# Changing a nanobody's side chains against an ABM domain-containing protein

A surface that mixes oily and polar groups poses two problems for a binder. Hydrophobic side chains need a close fit to be shielded from water, while polar groups need new partners to replace the water they give up. The site considered here, on an ABM domain-containing protein from Saccharibacter, presents both kinds of group across helices and strands.

Target sequence: MTEAAGVTAIVTFPESRHDEGLSLFQRHLPMLRAYDGCRRFVVSHDIRARGVFTIHEEWVSEAHLDVHLKDKAITAIFAEIDALGGQITNIFTKEVHAS

Starting nanobody: QVQLVESGGGLVQAGGSLRLSCAASGYTDSIATMGWFRQAPGKEREGVAAMNVRFEITLYADSVKGRFTISRDKGKNTVYLQMDSLKPEDTATYYCAAMRSFISLFNYDQWGQGTQVTVSS

In silico complex, binder last:
């Protein structure tokens, strides 16, 4: 069993904006990983489709994740993604453990 | 199929306030985000404000930050746009919209019919 709360997200930019999307994540990753309660924050891009990125996050608790999502610095990043035409879909997860 | 119904538009003097409402009904299970757009005559439709209805995370167009506030009723698929310090430039048809994406001021796929807001000098 884990107490962690997880996020799995896909962010899709127009293909022409792949490099801008990549740069956006590269600039913000250090700050994103430094949030209180952040155990894991990994951004990857699809090797067969430009503009498609995945994000996998793990947080100490749902409460830490909620504080993170409501922070103005995070809202600013959402606005940057949106300005590049980025579409975000995500799910919120709990890890399944072997019995 | 989602039905979006706007209300609350009207005529108001510059500096005044209006509150718009948008009620969503029908197949609302897939709605993640509701937003407000506006279109003035001769201009392209532009996003004004958006809210992810589960987390209440918001985005605003720069032209309305500090004057407009998007909010919702808890437990309902109804969002509001409180418009304060209105200017003649805010005159437009205002549309409610909905989508499945987490948060955006662009590319919505479910639309209301619109409500007119006219701000006189």
């Amino acid at each position: 069993m884990t107490e962690a709360a997880g996020v799995t997200a896909i962010v899709t930019f127009p293909e022409s904006r792949h490099d801008e999307g990549l740069s956006l994540f590269q600039r913000h990753l250090p700050m994103l990983r430094a949030y209180d309660g952040c155990r894991r924050f990994v951004v990857s891009h699809d090797i067969r489709a430009r503009g498609v990125f995945t994000i996998h996050e793990e947080w100490v608790s749902e409460a830490h994740l909620d504080v993170h999502l409501k922070d103005k610095a995070i809202t600013a990043i959402f606005a940057e993604i949106d300005a590049l035409g980025g579409q975000i879909t995500n799910i919120f997860t709990k890890e399944v453990h072997a019995s | 199929q989602v039905q979006l119904v706007e209300s609350g538009g009207g005529l108001v003097q510059a500096g005044g306030s209006l509150r718009l409402s948008c009620a969503a009904s029908g197949y609302t299970d897939s709605i993640a985000t509701m937003g407000w757009f506006r279109q003035a005559p001769g201009k392209e439709r532009e996003g004004v404000a958006a809210m992810n209805v589960r987390f209440e995370i918001t985005l605003y167009a720069d032209s309305v930050k500090g004057r407009f506030t998007i909010s919702r009723d808890k437990g309902k698929n109804t969002v509001y746009l409180q418009m304060d310090s209105l200017k003649p430039e805010d005159t437009a048809t205002y549309y409610c919209a909905a989508m499945r994406s987490f948060i955006s001021l662009f590319n919505y796929d479910q639309w209301g019919q619109g409500t007119q807001v006219t701000v006189s000098s």

All structures and outcomes below were computed, and none was measured. Residues are numbered sequentially along each chain, not by an antibody numbering scheme.

In the starting model, the binder's CDR2 loop laid Phe55, Ile57 and Leu59 against a largely hydrophobic stretch that included the target's Leu69, Phe78 and Phe92. In CDR3, Phe102 and Ile103 also met target Phe78, and Phe102 formed a backbone-to-backbone hydrogen bond with target Ile88. Binder residues 104 to 106 gathered around target Asp82.

## Round 1: I57V, S101L and F106H

With I57V, S101L and F106H, predicted binding improved greatly. In CDR2, the smaller Val57 kept isoleucine's contacts with target Leu69 and Phe78. In CDR3, Leu101 lay against target Gln87 where serine had hydrogen-bonded to it, and His106 hydrogen-bonded to target Asp82 where phenylalanine had only rested against it.

A polar ring plausibly suits a carboxylate better than a hydrocarbon ring does, but the three changes share the credit. This variant became the best design so far.

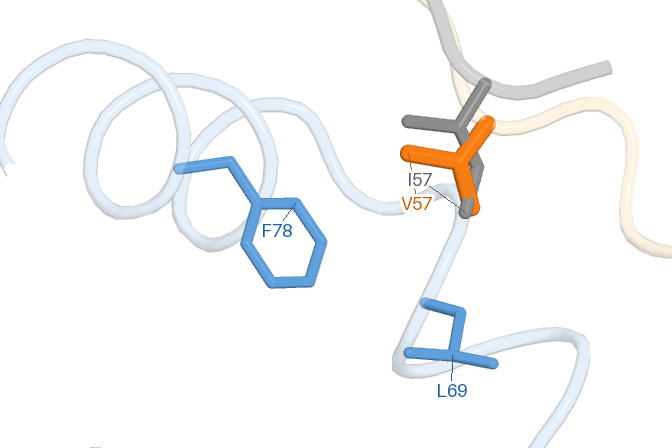
I57V beside target Leu69 and Phe78, with the old side chain in gray, the new one in orange and target residues in blue. Dashes in these pictures mark polar contacts in a single prediction; the text follows the consensus of the predictions, so the two can differ.

## Round 2: V57I and F102Y

The pair V57I and F102Y was flagged as probably much looser than the best design so far. The model could not place the variant reliably, leaving no new contacts to read. Isoleucine at 57 had been accommodated at the start, so suspicion falls on Tyr102, whose hydroxyl may fit poorly near target Phe78 and Ile88. Neither change was kept.

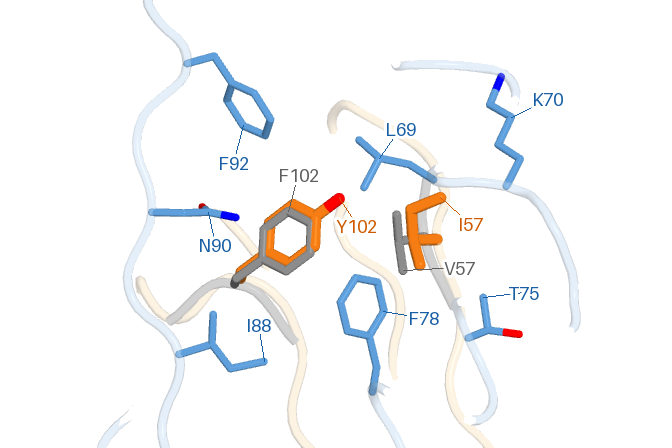
F102Y and V57I, with target residues including Leu69, Phe78, Ile88 and Asn90.

## Round 3: F55H and F102M

Carrying F55H and F102M, the binder was predicted to form a far weaker interaction, and its position on the target became uncertain. Histidine brought polarity to the residue that had covered target Leu69 and Phe92, while methionine replaced the flat ring against Phe78 and Ile88 with a flexible chain. Either could have been costly, and both were dropped.

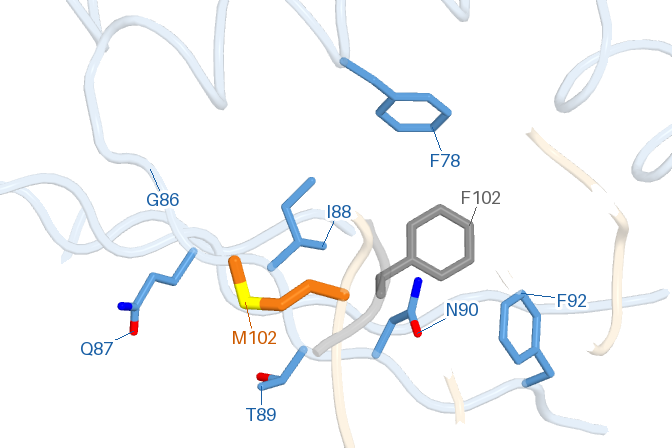
F102M, laid onto the earlier design's pose, near target Phe78, Ile88 and Asn90.

## Round 4: L101I and I103V

After L101I and I103V, modelled binding weakened sharply, with no dependable bound structure. Isoleucine moved the branch of residue 101 closer to the backbone, and valine shortened the side chain that had reached target Phe78. Such conservative changes may matter in a closely fitted loop, though their effects could not be separated. The pair was discarded.

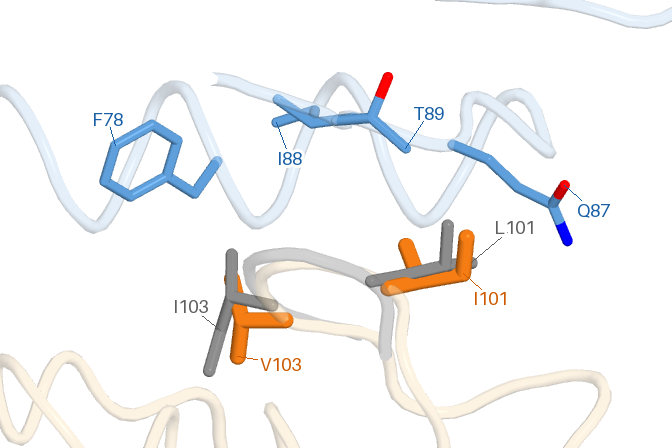
L101I and I103V near target Phe78, Gln87, Ile88 and Thr89.

## Round 5: M99T

When M99T was made, binding appeared likely to be better. Neither methionine nor threonine at this CDR3 position touched the target consistently, but the binder's Phe102 gained a contact with target Leu69. The effect may therefore have been indirect, with threonine helping the loop seat that ring. The change was carried forward.

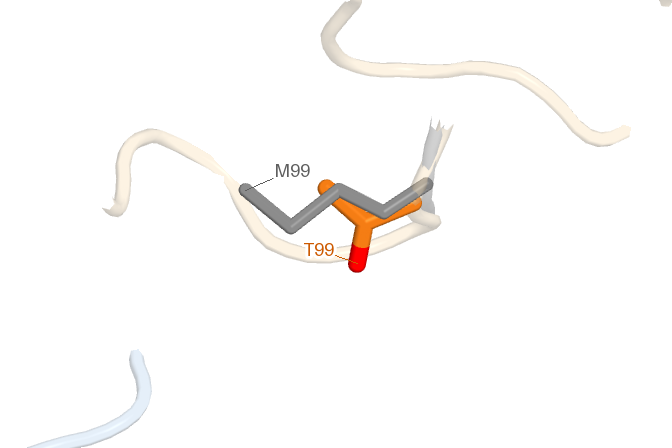
M99T, with no target residue close enough to be drawn.

## Round 6: L59M and R100N

Together, L59M and R100N were flagged as probably tighter than the best design so far. Met59 in CDR2 met the same target residues as leucine had: Phe78, Ala79 and Asp82. Asn100 in CDR3, like arginine before it, only grazed target Thr89. Flexible methionine may follow the helix surface more closely, but the unchanged contacts do not explain the gain. Both changes were kept.

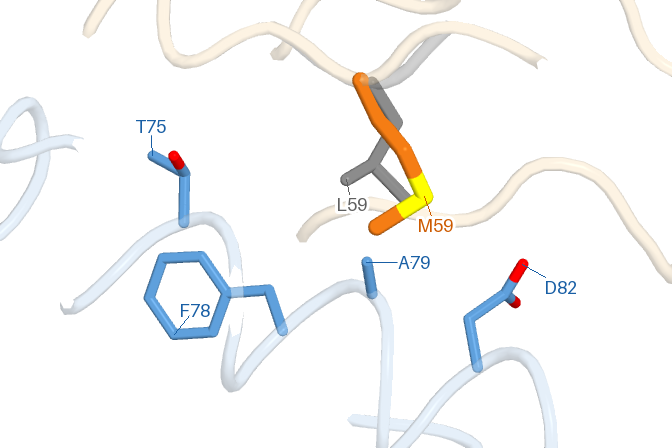
L59M beside target Thr75, Phe78, Ala79 and Asp82.

## Round 7: D29S

Carrying D29S, the binder formed a computed interaction that roughly matched that of the best design so far. This CDR1 position had no lasting contact with the target before or after, which probably explains why removing its charge mattered little. Asp29 stayed.

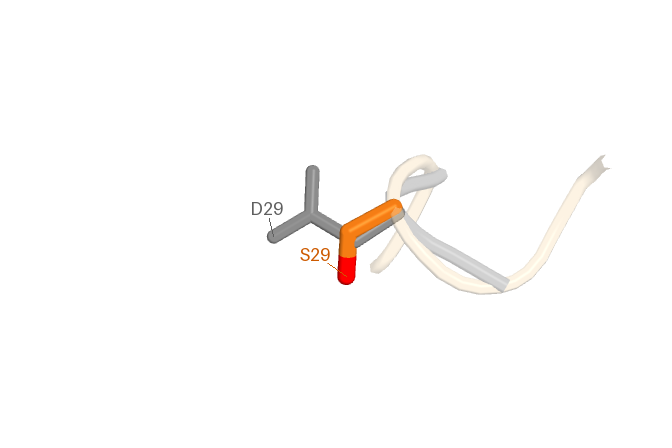
D29S, with no target residue near enough to appear.

## Round 8: F55L, L101I and S104T

With F55L, L101I and S104T, predicted binding weakened. Leu55 still reached target Phe92 but no longer Leu69, and the binder's Phe102 lost its contact with Leu69 too. Ile101 remained against target Gln87, and Thr104 preserved the hydrogen bond to Asp82.

Uncovering Leu69 is the most visible explanation, though no single change was isolated. Because Ile101 allowed a bound structure here, Val103 becomes the likelier problem in round 4. All three changes were set aside.

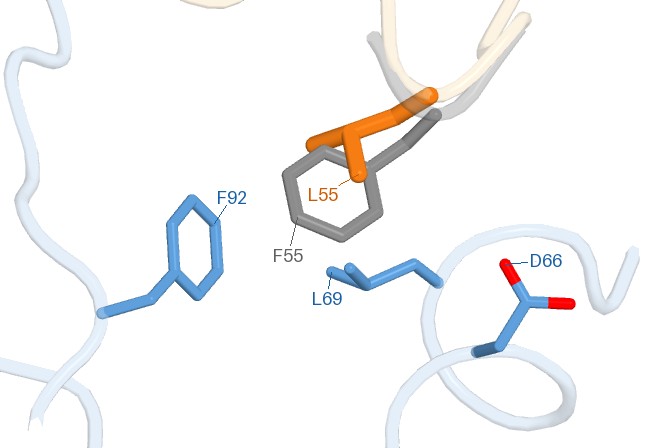
F55L near target Asp66, Leu69 and Phe92.

## Round 9: F55Y and L105T

Once F55Y and L105T were made, binding was expected to be much poorer. Tyr55 retained the contacts with target Leu69 and Phe92. Thr105 kept the backbone hydrogen bond to target Asp82, added another hydrogen bond and nestled against that residue.

These contacts do not account for the loss. Partly burying new hydroxyl groups may have cost more than it returned, or leucine may have supported the loop's shape. Neither change was adopted.

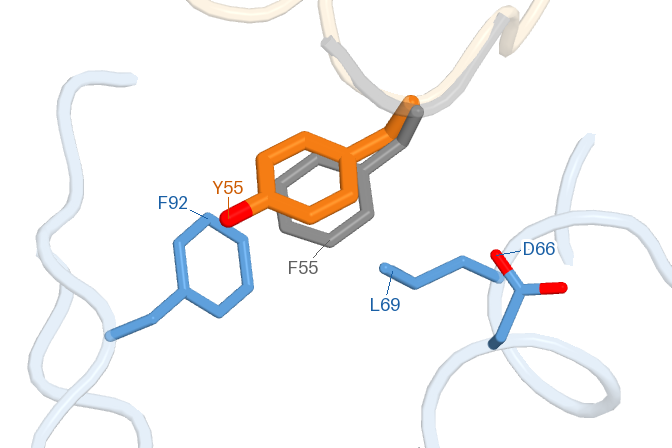
F55Y beside target Asp66, Leu69 and Phe92.

## Round 10: M59L and F102N

The combination of M59L and F102N was flagged as probably far looser, and it yielded no trustworthy pose. Leu59 had been accommodated in earlier designs, which points toward Asn102. A small polar amide could hardly replace a ring spanning target Leu69, Phe78, Ile88 and Asn90. The best design so far stood.

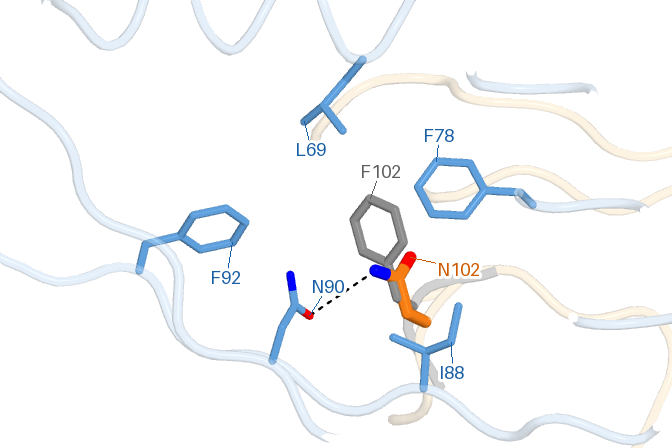
F102N among target Leu69, Phe78, Ile88, Asn90 and Phe92.

## Round 11: L101R

Carrying L101R, the binder made a weaker modelled interaction. Arginine lay against target Gln87 as leucine had, and added a hydrogen bond to it. That bond may not have repaid the cost of restraining a long side chain and drawing its charge away from water. Leu101 was retained.

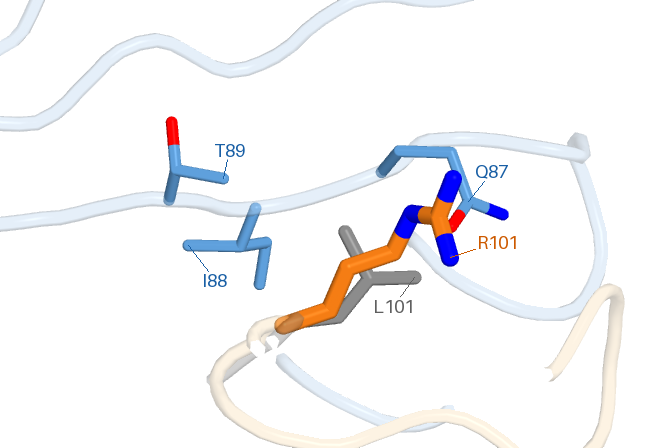
L101R alongside target Gln87, Ile88 and Thr89.

## Round 12: S104H

With S104H, computed binding weakened greatly. Serine had hydrogen-bonded to target Asp82, whereas histidine hardly reached it. Since this change came alone, it shows that position 104 was sensitive, probably because a short hydroxyl side chain meets the carboxylate in a way a bulky ring cannot. Ser104 stayed.

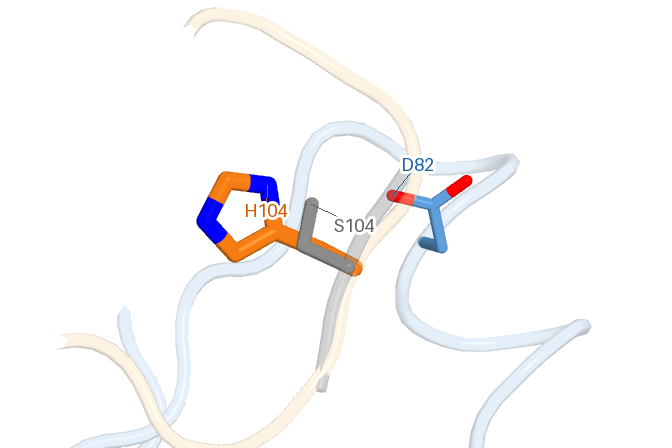
S104H next to target Asp82.

## Round 13: R54N

When R54N was made, binding seemed likely to be comparable. Arg54 in CDR2 had only brushed target Phe92, and asparagine made no persistent contact, so there was apparently little to lose. The change was not kept.

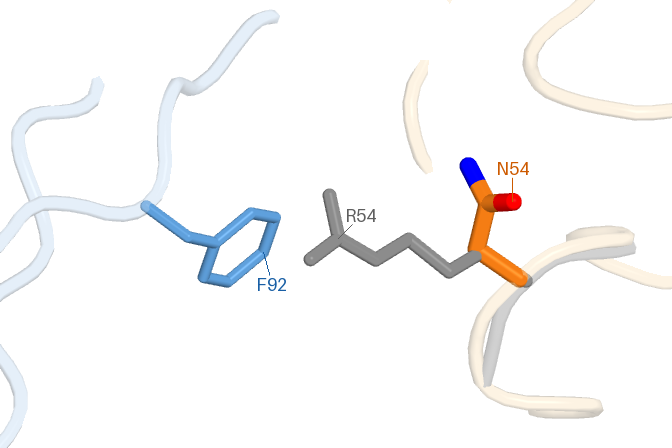
R54N near target Phe92.

## Round 14: V57L, I103Y and S104R

The set V57L, I103Y and S104R was flagged as probably much looser, and no convincing complex emerged. Each change enlarged a contacting side chain: two beside target Phe78 and one at Asp82. Crowding is a plausible cause, and arginine's attraction to aspartate did not rescue the set. All three were discarded.

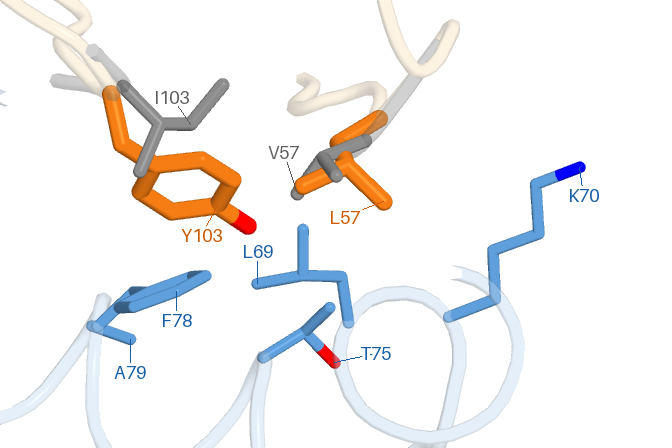
V57L and I103Y, with target residues including Leu69, Thr75 and Phe78.

## Round 15: H106R

Carrying H106R, the binder about matched the best design so far in predicted strength. Histidine had hydrogen-bonded to target Asp82 and rested against it. Arginine also lay against it, forming a salt bridge and a hydrogen bond to its backbone. The position seemed to accept either polar partner, with no clear reward for the ion pair. His106 remained.

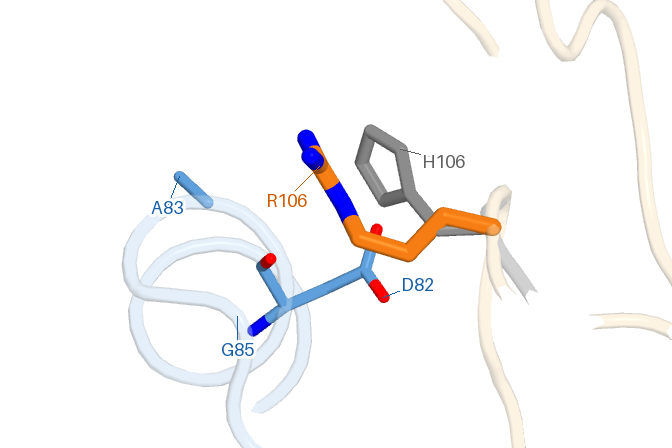
H106R beside target Asp82, Ala83 and Gly85.

## Round 16: S104G and L105F

With S104G and L105F, modelled binding weakened. Glycine gave up serine's hydrogen bond to target Asp82, while Phe105 kept the backbone bond that leucine had made. The binder's His106 gained a hydrogen bond to the Asp82 backbone and a contact with target Gly85, without offsetting the loss. The missing hydroxyl is a reasonable suspect given round 12, although Phe105 may have contributed. Neither change was kept.

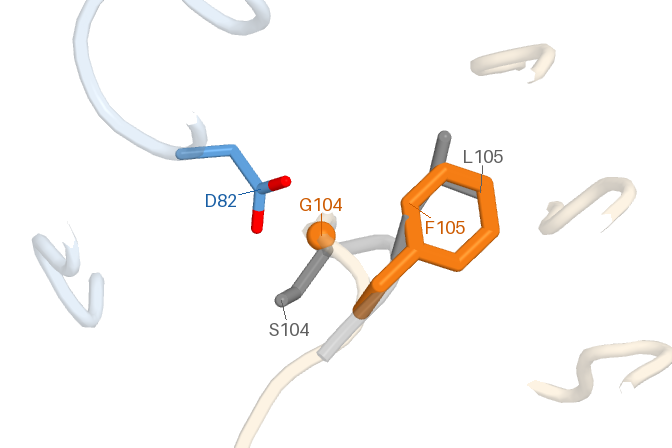
L105F and S104G near target Asp82.

## The resulting design

The best design overall came from round 6 and carried I57V, L59M, M99T, R100N, S101L and F106H. It was predicted to bind far better than the starting nanobody, with a confidently modelled interface.

Final sequence: QVQLVESGGGLVQAGGSLRLSCAASGYTDSIATMGWFRQAPGKEREGVAAMNVRFEVTMYADSVKGRFTISRDKGKNTVYLQMDSLKPEDTATYYCAATNLFISLHNYDQWGQGTQVTVSS

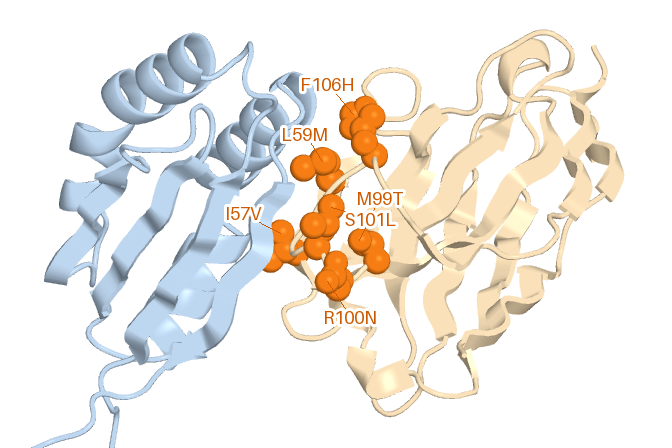
The whole final complex, with the target in pale blue, the binder in pale orange and side chains that differ from the start as orange spheres.

## What this target wants from a binder

The predictions favor close hydrophobic cover over the target's Leu69, Phe78, Ile88 and Phe92. The binder supplied it with phenylalanines at 55 and 102, supported by Val57, Met59 and Ile103, while the backbone of 102 bonded to Ile88. Every variant that replaced either phenylalanine fared worse, although each carried other changes too.

Around target Asp82, they favor a small hydrogen-bonding side chain at binder position 104, a backbone hydrogen bond from 105, and histidine or arginine at 106. Leucine was preferred to arginine at 101, against target Gln87, and threonine at 99 seemed to help from outside the interface.

The predictions argue against bulk at 104 and, less directly, against added polarity or crowding over the hydrophobic patch. The changes at peripheral positions 29 and 54 offered little, and an extra hydrogen bond or salt bridge did not by itself mean better predicted binding.